# Fitting an antibody to an acidic site on a DUF1659 protein

A surface that mixes carboxylates with hydrophobic side chains poses a chemical problem. Its acids need hydrogen-bond donors or positive charges to replace the water they lose on binding, while its nonpolar groups need close-fitting cover. The target here, a DUF1659 domain-containing protein from Bacillaceae, presented such a surface on its strands and neighboring loops.

Target sequence: MAVMSNPYDTRLILVFYVGDDEDGNPIERSKTFSRVKPTATDEDLYQVAQALASLQTHLLVETERADRATLINIE

Starting antibody Fv, heavy and light variable domains: VH: QVQLQESGPGLVAPSQSLSITCTVSGFSLTKHGVNWVRQPPGKGLEWLGMIYKSGTLYYNSALKSRLSISKDNSKSQVFLKMNSLHTDDTARYYCARRGLSGFAYWGQGTTVTVSS VL: DIVLTQSPASLSASVGETVTITCRASGNINNQLAWYQQKQGKSPQLLVYYASNLADGVPSRFSGSGSGTQYSLKINSLQPDDFGSYYCQHFLSFPLTFGGGTKLEIK

The two are predicted to dock like this:
């Protein structure tokens, strides 16, 4: 049995701090960029996230990568 | 009421490691990040790093290779470790929490002297 | 990294005078700037957030202004309690750097 991972969906998720609620807890907002090439490196995605964050006023507090893959038997 | 309090070793020899604990109350480390700031005697404030509520870490670029920040959410404690100390690391060390768009909450700070 | 340059580095003034301290950023920080007051031997205290909003309990004789790369803190009618050091800090992106500080002394 030879099982391989076939990546098909990569998303870049930016989490911003946008203020505090009435109880003083932080409010976060996420922006998700889908259809990212699965071959994109983490370093390139991080640099893209920094560039996108520079186009708006809220502090970027998380940069996340979400990947999905099918597992297939190639034998 | 939001409070932060630093506890450190006071005097440390060069080349050794510094460990400081920030104990927080009035808020949860699962909901707020904590920042570290230092101030050498007679000099300005220097941001050292932050641990976000998720555990994500950010560090001062010049000090990153020597810094380690961690936390224990259940003990309400945040830890700063700095390796390979120099006399230039002599400073008052603060922990601070963001409120509004600034550091609204500060500990009293703890002085660390690096001397042989 | 964004560098914040404060001027002047030190300033002497008398009670009742009006003073202005400046903070220049090496790039546009989109009003993501705070001002702090630090009295000798004490922790910093937040004065101004988002360039121009006064923190709770800060007297109205303090005001922040500016945009882009140029920001100022103005203190009208100085009181004895206003002498100390002042710092700006930005919140655009990590690292969250401080300005070099301005020491305000009684003349």
């Amino acid at each position: 049995m030879a099982v391989m991972s076939n990546p098909y969906d990569t998303r870049l998720i930016l989490v911003f701090y946008v203020g505090d609620d009435e109880d003083g807890n932080p409010i976060e907002r996420s922006k998700t960029f889908s259809r990212v090439k699965p071959t994109a490196t983490d370093e390139d995605l991080y640099q893209v996230a920094q560039a996108l964050a520079s186009l708006q006023t809220h502090l970027l507090v998380e940069t996340e990568r979400a990947d999905r893959a099918t597992l297939i038997n190639i034998e | 009421q939001v409070q932060l309090q630093e506890s450190g070793p006071g005097l440390v020899a060069p080349s050794q490691s510094l460990s400081i604990t920030c104990t927080v109350s009035g808020f949860s480390l699962t909901k707020h990040g904590v920042n570290w700031v230092r101030q050498p005697p007679g000099k300005g404030l220097e941001w050292l790093g932050m641990i976000y509520k998720s555990g994500t870490l950010y560090y001062n670029s010049a000090l990153k290779s020597r810094l380690s920040i961690s936390k224990d959410n259940s003990k309400s404690q945040v830890f700063l470790k700095m390796n390979s100390l120099h006399t230039d690391d002599t400073a008052r060390y603060y922990c601070a929490r963001r409120g509004l768009s600034g550091f609204a909450y500060w500990g009293q700070g703890t002085t660390v002297t690096v001397s042989s | 990294d964004i560098v914040l340059t404060q001027s002047p580095a030190s300033l002497s003034a008398s009670v009742g005078e009006t003073v202005t301290i400046t903070c220049r950023a090496s790039g546009n920080i989109n009003n993501q700037l705070a001002w702090y007051q630090q009295k000798q031997g004490k922790s910093p205290q937040l004065l101004v957030y988002y360039a121009s909003n006064l923190a709770d309990g800060v007297p109205s004789r303090f005001s922040g202004s500016g945009s882009g790369t140029q920001y100022s803190l103005k203190i009208n009618s100085l009181q004895p309690d206003d002498f100390g050091s002042y710092y700006c800090q930005h919140f655009l992106s990590f690292p969250l750097t401080f300005g070099g500080g301005t020491k305000l002394e009684i003349k």

Residues are numbered sequentially along each chain. All structures and binding changes described here were predicted by computer, not measured. Each candidate was made from, and compared with, the working design, meaning the best one so far.

## Glu62 and the CDR3 loops

With asparagine in place of heavy Ser54, the first candidate was predicted to bind more weakly. Serine had hydrogen-bonded to target Glu62, and the mutant could not be placed reliably on the target. Asparagine can also donate hydrogen bonds, but its longer reach may have suited this spot poorly.

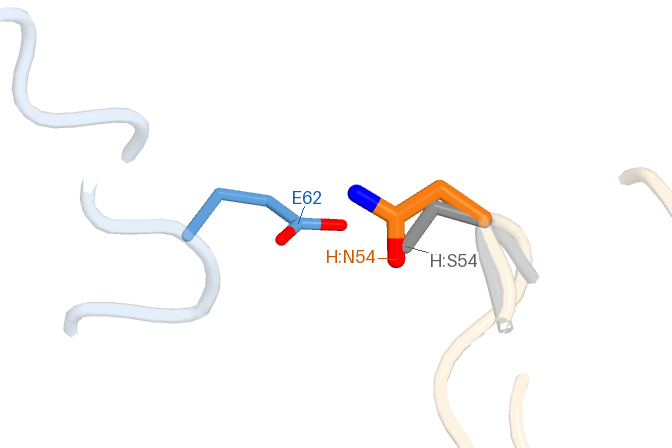
Asparagine in place of heavy Ser54, laid onto the earlier pose near target Glu62, with the old side chain gray, the new one orange and the target blue. Dashes in these pictures mark polar contacts in a single prediction; a bond that most other predictions lack is treated as absent in the text.

Isoleucine in place of heavy Arg97 left computed binding about the same. Arginine had only grazed target Gly24, and isoleucine made no lasting contact, so there was apparently little to lose. The working design kept arginine.

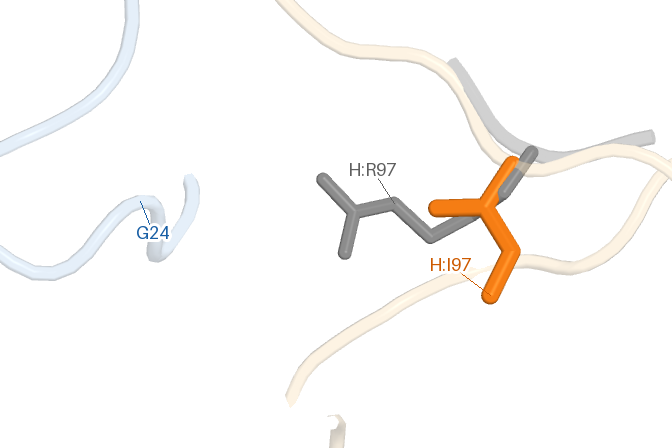
Isoleucine in place of heavy Arg97, with target Gly24.

Serine in place of heavy Tyr52, together with tyrosine in place of heavy Ser54, was strongly disfavored by the calculation. Tyr52 had hydrogen-bonded to target Glu28 and rested against Val61 and Glu62, while Ser54 had bonded to Glu62. No dependable binding mode emerged. Exchanging large and small side chains could have left a hollow beside a crowded spot, though neither mutation was tested alone.

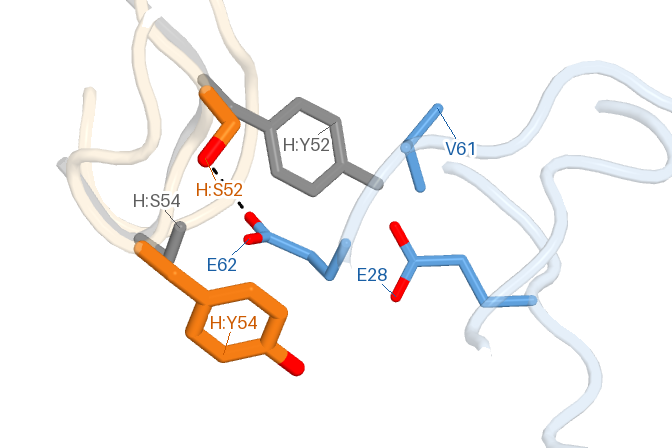
Serine in place of heavy Tyr52 and tyrosine in place of heavy Ser54, with target Glu28, Val61 and Glu62.

Proline in place of light Phe94 made a far poorer predicted binder. The phenyl ring had lain against target Leu59, and without it the complex became uncertain. Proline offers less nonpolar reach and constrains the backbone, and either could have mattered.

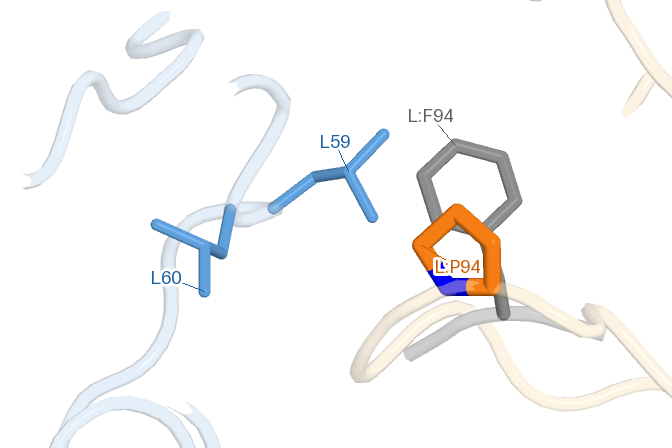
Proline in place of light Phe94, with target Leu59 and Leu60.

When serine stood in place of heavy Thr56, predicted affinity hardly moved. Both residues hydrogen-bonded to target Glu62, suggesting that the hydroxyl counted for more than the methyl group. Threonine stayed.

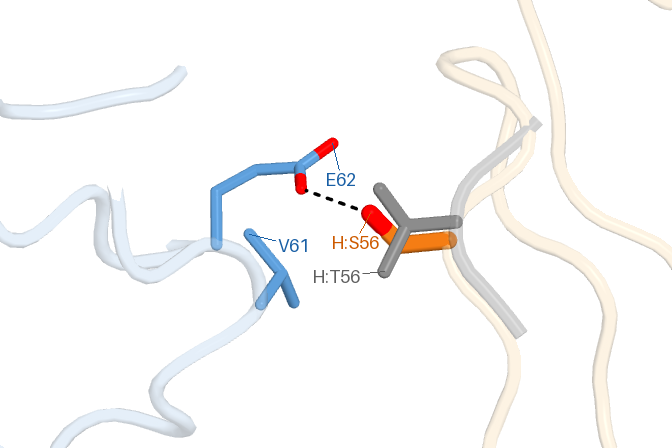
Serine in place of heavy Thr56, with target Val61 and Glu62.

## Asp20, Glu28 and the strand at Val61

Tyrosine in place of heavy Leu100 was predicted to bind about as tightly and was not adopted. The hydrogen bond to target Asp20 came from this residue's backbone and survived the mutation. The ring added contact with Asp20, to no evident benefit.

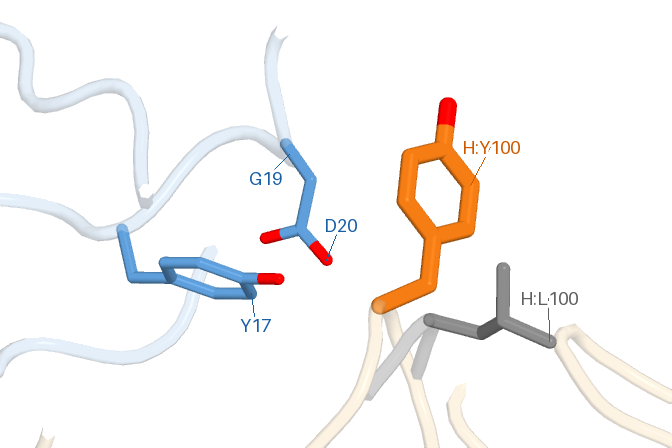
Tyrosine in place of heavy Leu100, with target Tyr17, Gly19 and Asp20.

Computed binding went down with arginine in place of heavy Lys31 and glutamine in place of heavy Tyr58. Lysine had merely brushed target Asn25 and Pro26, whereas tyrosine had hydrogen-bonded to the backbone of target Val61. The candidate's placement was unreliable. Losing that bond was a plausible cause, but arginine may have shared the blame.

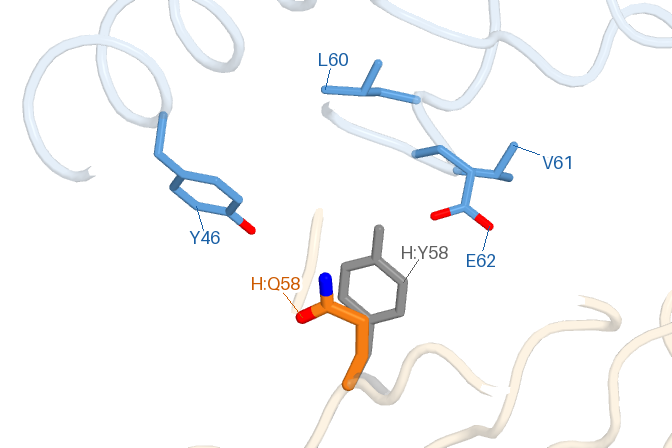
Glutamine in place of heavy Tyr58, laid onto the earlier pose near target Leu60, Val61 and Glu62.

Arginine in place of heavy Lys53, paired with phenylalanine in place of heavy Leu100, was neither favored nor disfavored by the calculation. Arginine preserved the salt bridge to target Glu28, and phenylalanine preserved the backbone bond to target Asp20. With the same interactions supplied by different residues, the working design stood.

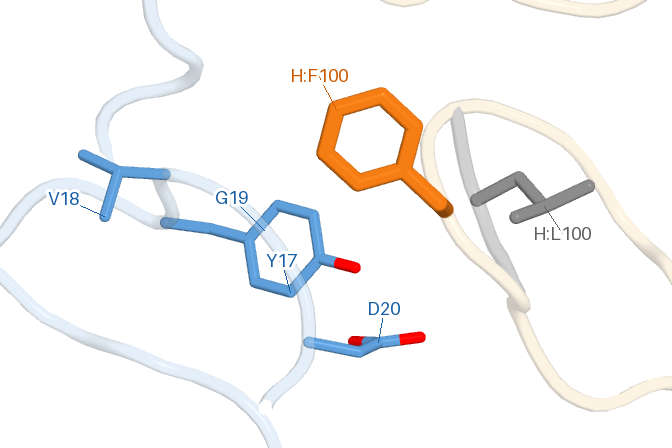
Phenylalanine in place of heavy Leu100, with target Tyr17, Val18, Gly19 and Asp20.

Glutamate in place of heavy Thr56 and asparagine in place of light Phe94 gave a much lower predicted affinity. Threonine had bonded to target Glu62 and phenylalanine had covered target Leu59, but the mutant found no convincing fit. An acid facing an acid and an amide facing leucine were both likely mismatches, and their effects could not be separated.

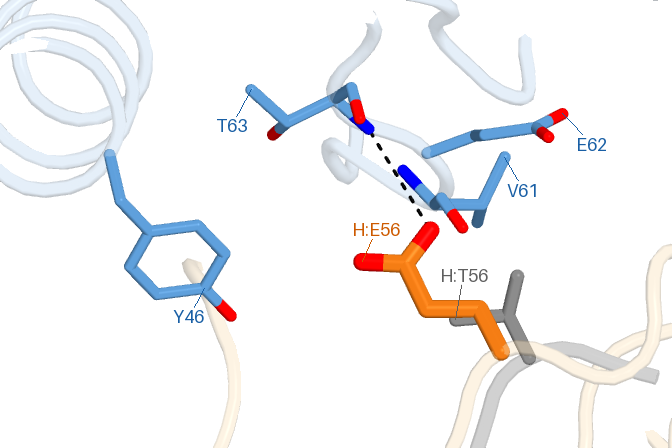
Glutamate in place of heavy Thr56, with target Val61, Glu62 and Thr63.

## Thr57 and heavy CDR2

A candidate with threonine in place of heavy Ser54 and lysine in place of light Gln32 was predicted to bind more tightly, and it became the working design. Threonine kept the hydrogen bond to target Glu62 and also nestled against that residue. Lysine lay against target Thr57, where glutamine had bonded to the backbone. Closer packing or added positive charge near an acidic target might have helped, but the gain belonged to the pair.

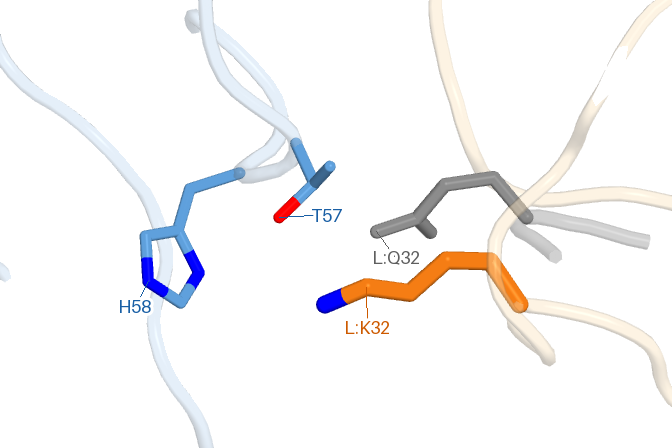
Lysine in place of light Gln32, with target Thr57 and His58.

Tryptophan in place of heavy Tyr52, combined with arginine in place of heavy Tyr58, sent computed binding sharply down. The tyrosines had hydrogen-bonded to target Glu28 and the Val61 backbone, respectively, and no trustworthy arrangement remained. Both replacements carry donors, so shape and donor position may have been the difficulty.

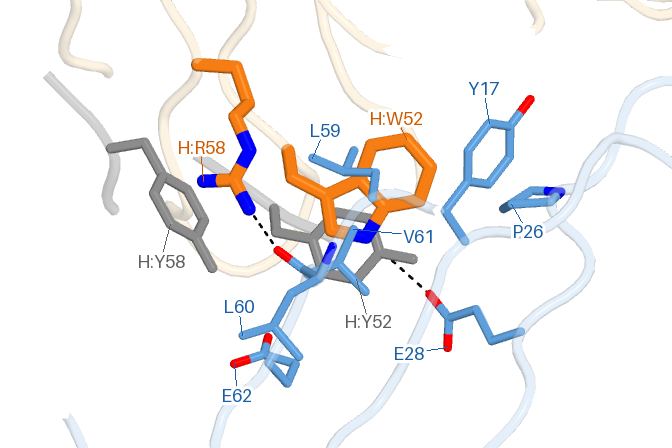
Tryptophan in place of heavy Tyr52 and arginine in place of heavy Tyr58, with target residues including Glu28, Val61 and Glu62.

Phenylalanine in place of heavy Tyr52, with serine in place of heavy Arg98, produced a much poorer predicted binder. Phenylalanine lacked the hydroxyl that had reached target Glu28, and serine was probably too short to meet target Tyr17 as arginine had. The binding mode was again unresolved, and either loss could have been responsible.

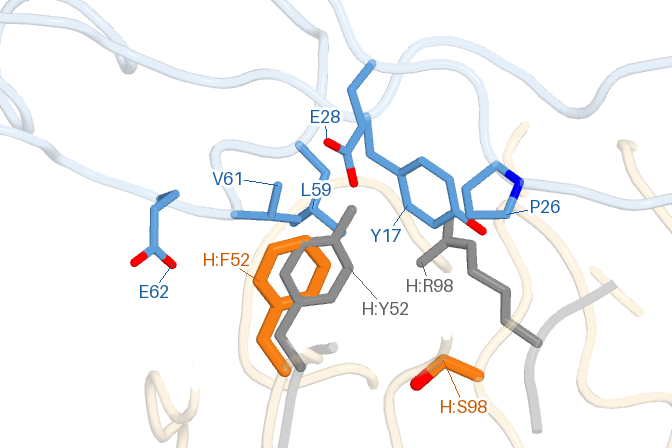
Phenylalanine in place of heavy Tyr52 and serine in place of heavy Arg98, with target residues including Tyr17, Glu28 and Val61.

## The stretch from Asp20 to Pro26

With methionine in place of heavy Lys31, predicted affinity was far lower. Lysine had made only glancing contact with target Asn25 and Pro26, yet the mutant could not be positioned with any certainty. Such slight contacts did not explain the drop.

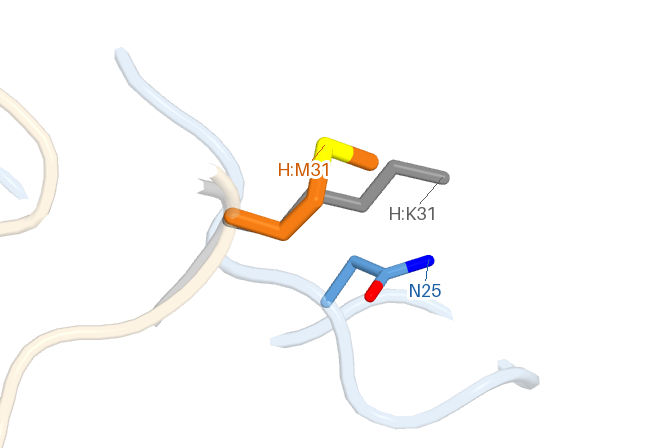
Methionine in place of heavy Lys31, laid onto the earlier pose near target Asn25.

Asparagine in place of heavy His32 was favored by the calculation and carried forward. Histidine had hydrogen-bonded to target Asn25 and leaned on Pro26. Asparagine kept the Asn25 bond and added one to the backbone of target Gly24. Heavy Tyr52 and Lys53 now met Pro26, and heavy Arg97 also bonded to the Gly24 backbone. The smaller amide may have let this stretch settle closer to the antibody.

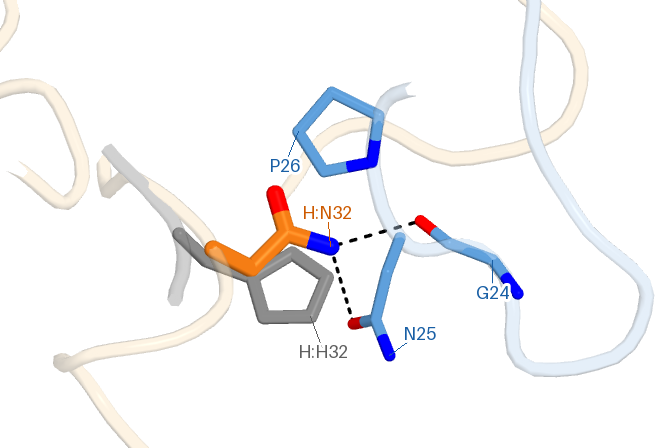
Asparagine in place of heavy His32, with target Gly24, Asn25 and Pro26.

Glutamine in place of heavy Arg97 made little difference to computed binding, and arginine remained. The new bond to target Gly24 gave way to a faint touch. As with isoleucine earlier, this suggested that the position contributed little, even when it formed a hydrogen bond.

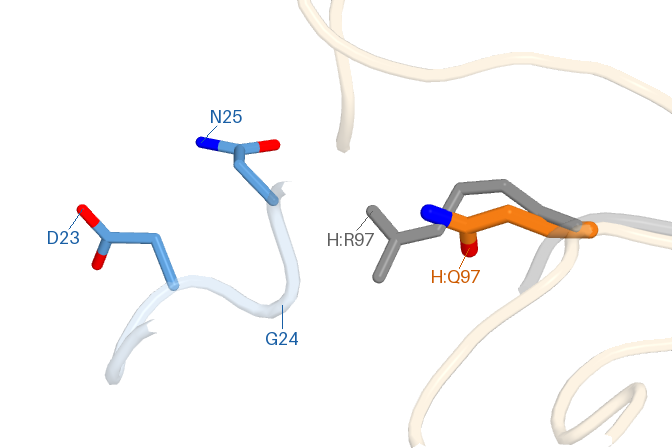
Glutamine in place of heavy Arg97, with target Asp23, Gly24 and Asn25.

Arginine in place of heavy Gly99 was predicted to bind more weakly. Glycine had just reached target Asp20, and arginine only skimmed Asp20 and Gly24, forming no salt bridge. Heavy Lys31 gained contact with target Asn25, but heavy Asn32 lost its bond to Gly24, heavy Tyr52 left Pro26, and heavy Ser101 lost a bond to target Tyr17. The added bulk seemed to disturb its neighbors.

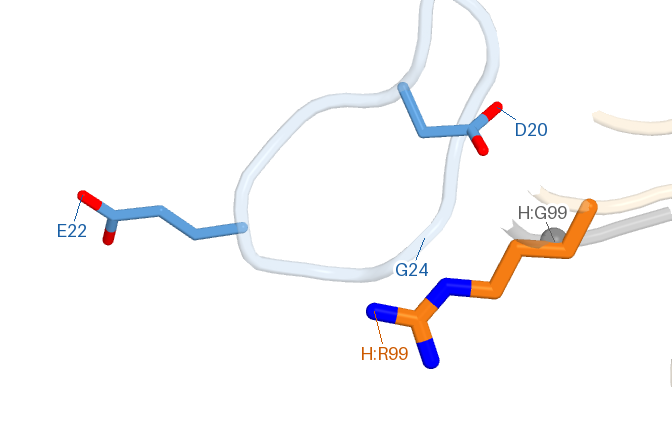
Arginine in place of heavy Gly99, with target Asp20, Glu22 and Gly24.

## Tyr17 and Thr57

Computed binding went up with methionine in place of heavy Arg98, and this candidate became the working design. Arginine had by then been only loosely touching target Tyr17 and Gly24, whereas methionine settled against Tyr17. A flexible, uncharged chain plausibly suited the aromatic ring better. Heavy Tyr52 also reached Tyr17, heavy Asn32 met target Pro26, and heavy Arg97 moved its backbone-directed bond from target Gly24 to Asp23. The gain came despite heavy Lys53 leaving Pro26 and heavy Ser101 losing its Tyr17 bond.

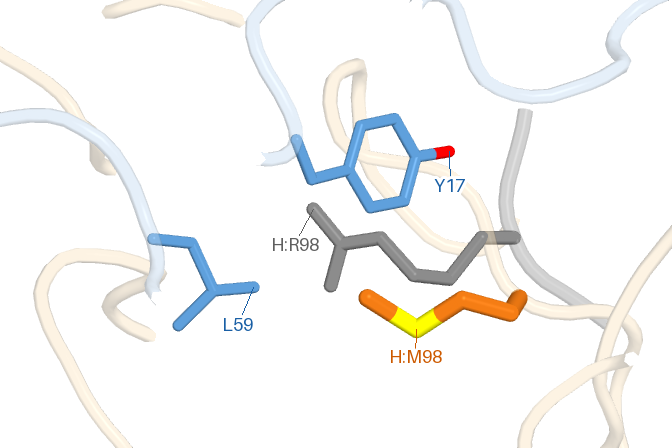
Methionine in place of heavy Arg98, with target Tyr17 and Leu59.

Tyrosine in place of light Asn30 left predicted affinity essentially level and was not kept. Both side chains rested on target Thr57, and the larger ring found no new partner.

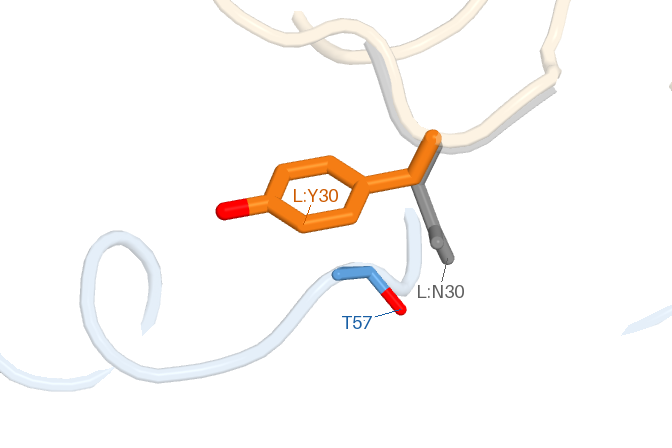
Tyrosine in place of light Asn30, with target Thr57.

## The whole interface

The best design overall carried heavy Asn32, Thr54 and Met98 with light Lys32. It was predicted to bind far more tightly than the starting antibody, and its interface was modelled with confidence.

Final design: VH: QVQLQESGPGLVAPSQSLSITCTVSGFSLTKNGVNWVRQPPGKGLEWLGMIYKTGTLYYNSALKSRLSISKDNSKSQVFLKMNSLHTDDTARYYCARMGLSGFAYWGQGTTVTVSS VL: DIVLTQSPASLSASVGETVTITCRASGNINNKLAWYQQKQGKSPQLLVYYASNLADGVPSRFSGSGSGTQYSLKINSLQPDDFGSYYCQHFLSFPLTFGGGTKLEIK

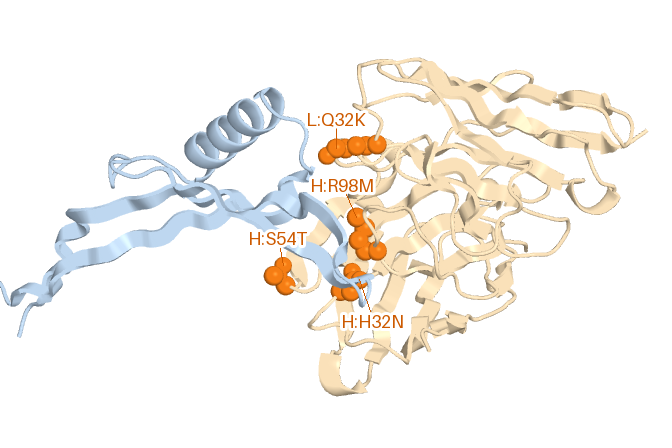
The final complex, with the target pale blue, the antibody pale orange and the side chains that differ from the start as orange spheres.

The predictions favored well-placed partners for the target's acids. Glu62 was met by small hydroxyl side chains at heavy 54 and 56, and Glu28 by heavy Tyr52 and a lysine or arginine at heavy 53. Asp20 was held by the backbone of heavy 100, which accepted leucine or an aromatic residue, and by heavy Ser101.

They also favored nonpolar cover, with heavy Met98 against target Tyr17 and light Phe94 against Leu59 and Val61. In the final model, exposed target backbone was bonded by heavy Asn32 at Gly24, heavy Tyr58 at Val61 and light Lys32 at Thr57. Heavy 97 and light 30 tolerated the replacements tried.

The calculations argued against asparagine at heavy 54, methionine at heavy 31, arginine at heavy 99 and proline at light 94. Every candidate that replaced heavy Tyr52 or Tyr58, or brought an acid to heavy 56, was also disfavored, although always alongside another mutation. Even on this acidic site, added positive charge did not assure better predicted binding, and the fit of each side chain appeared to matter more.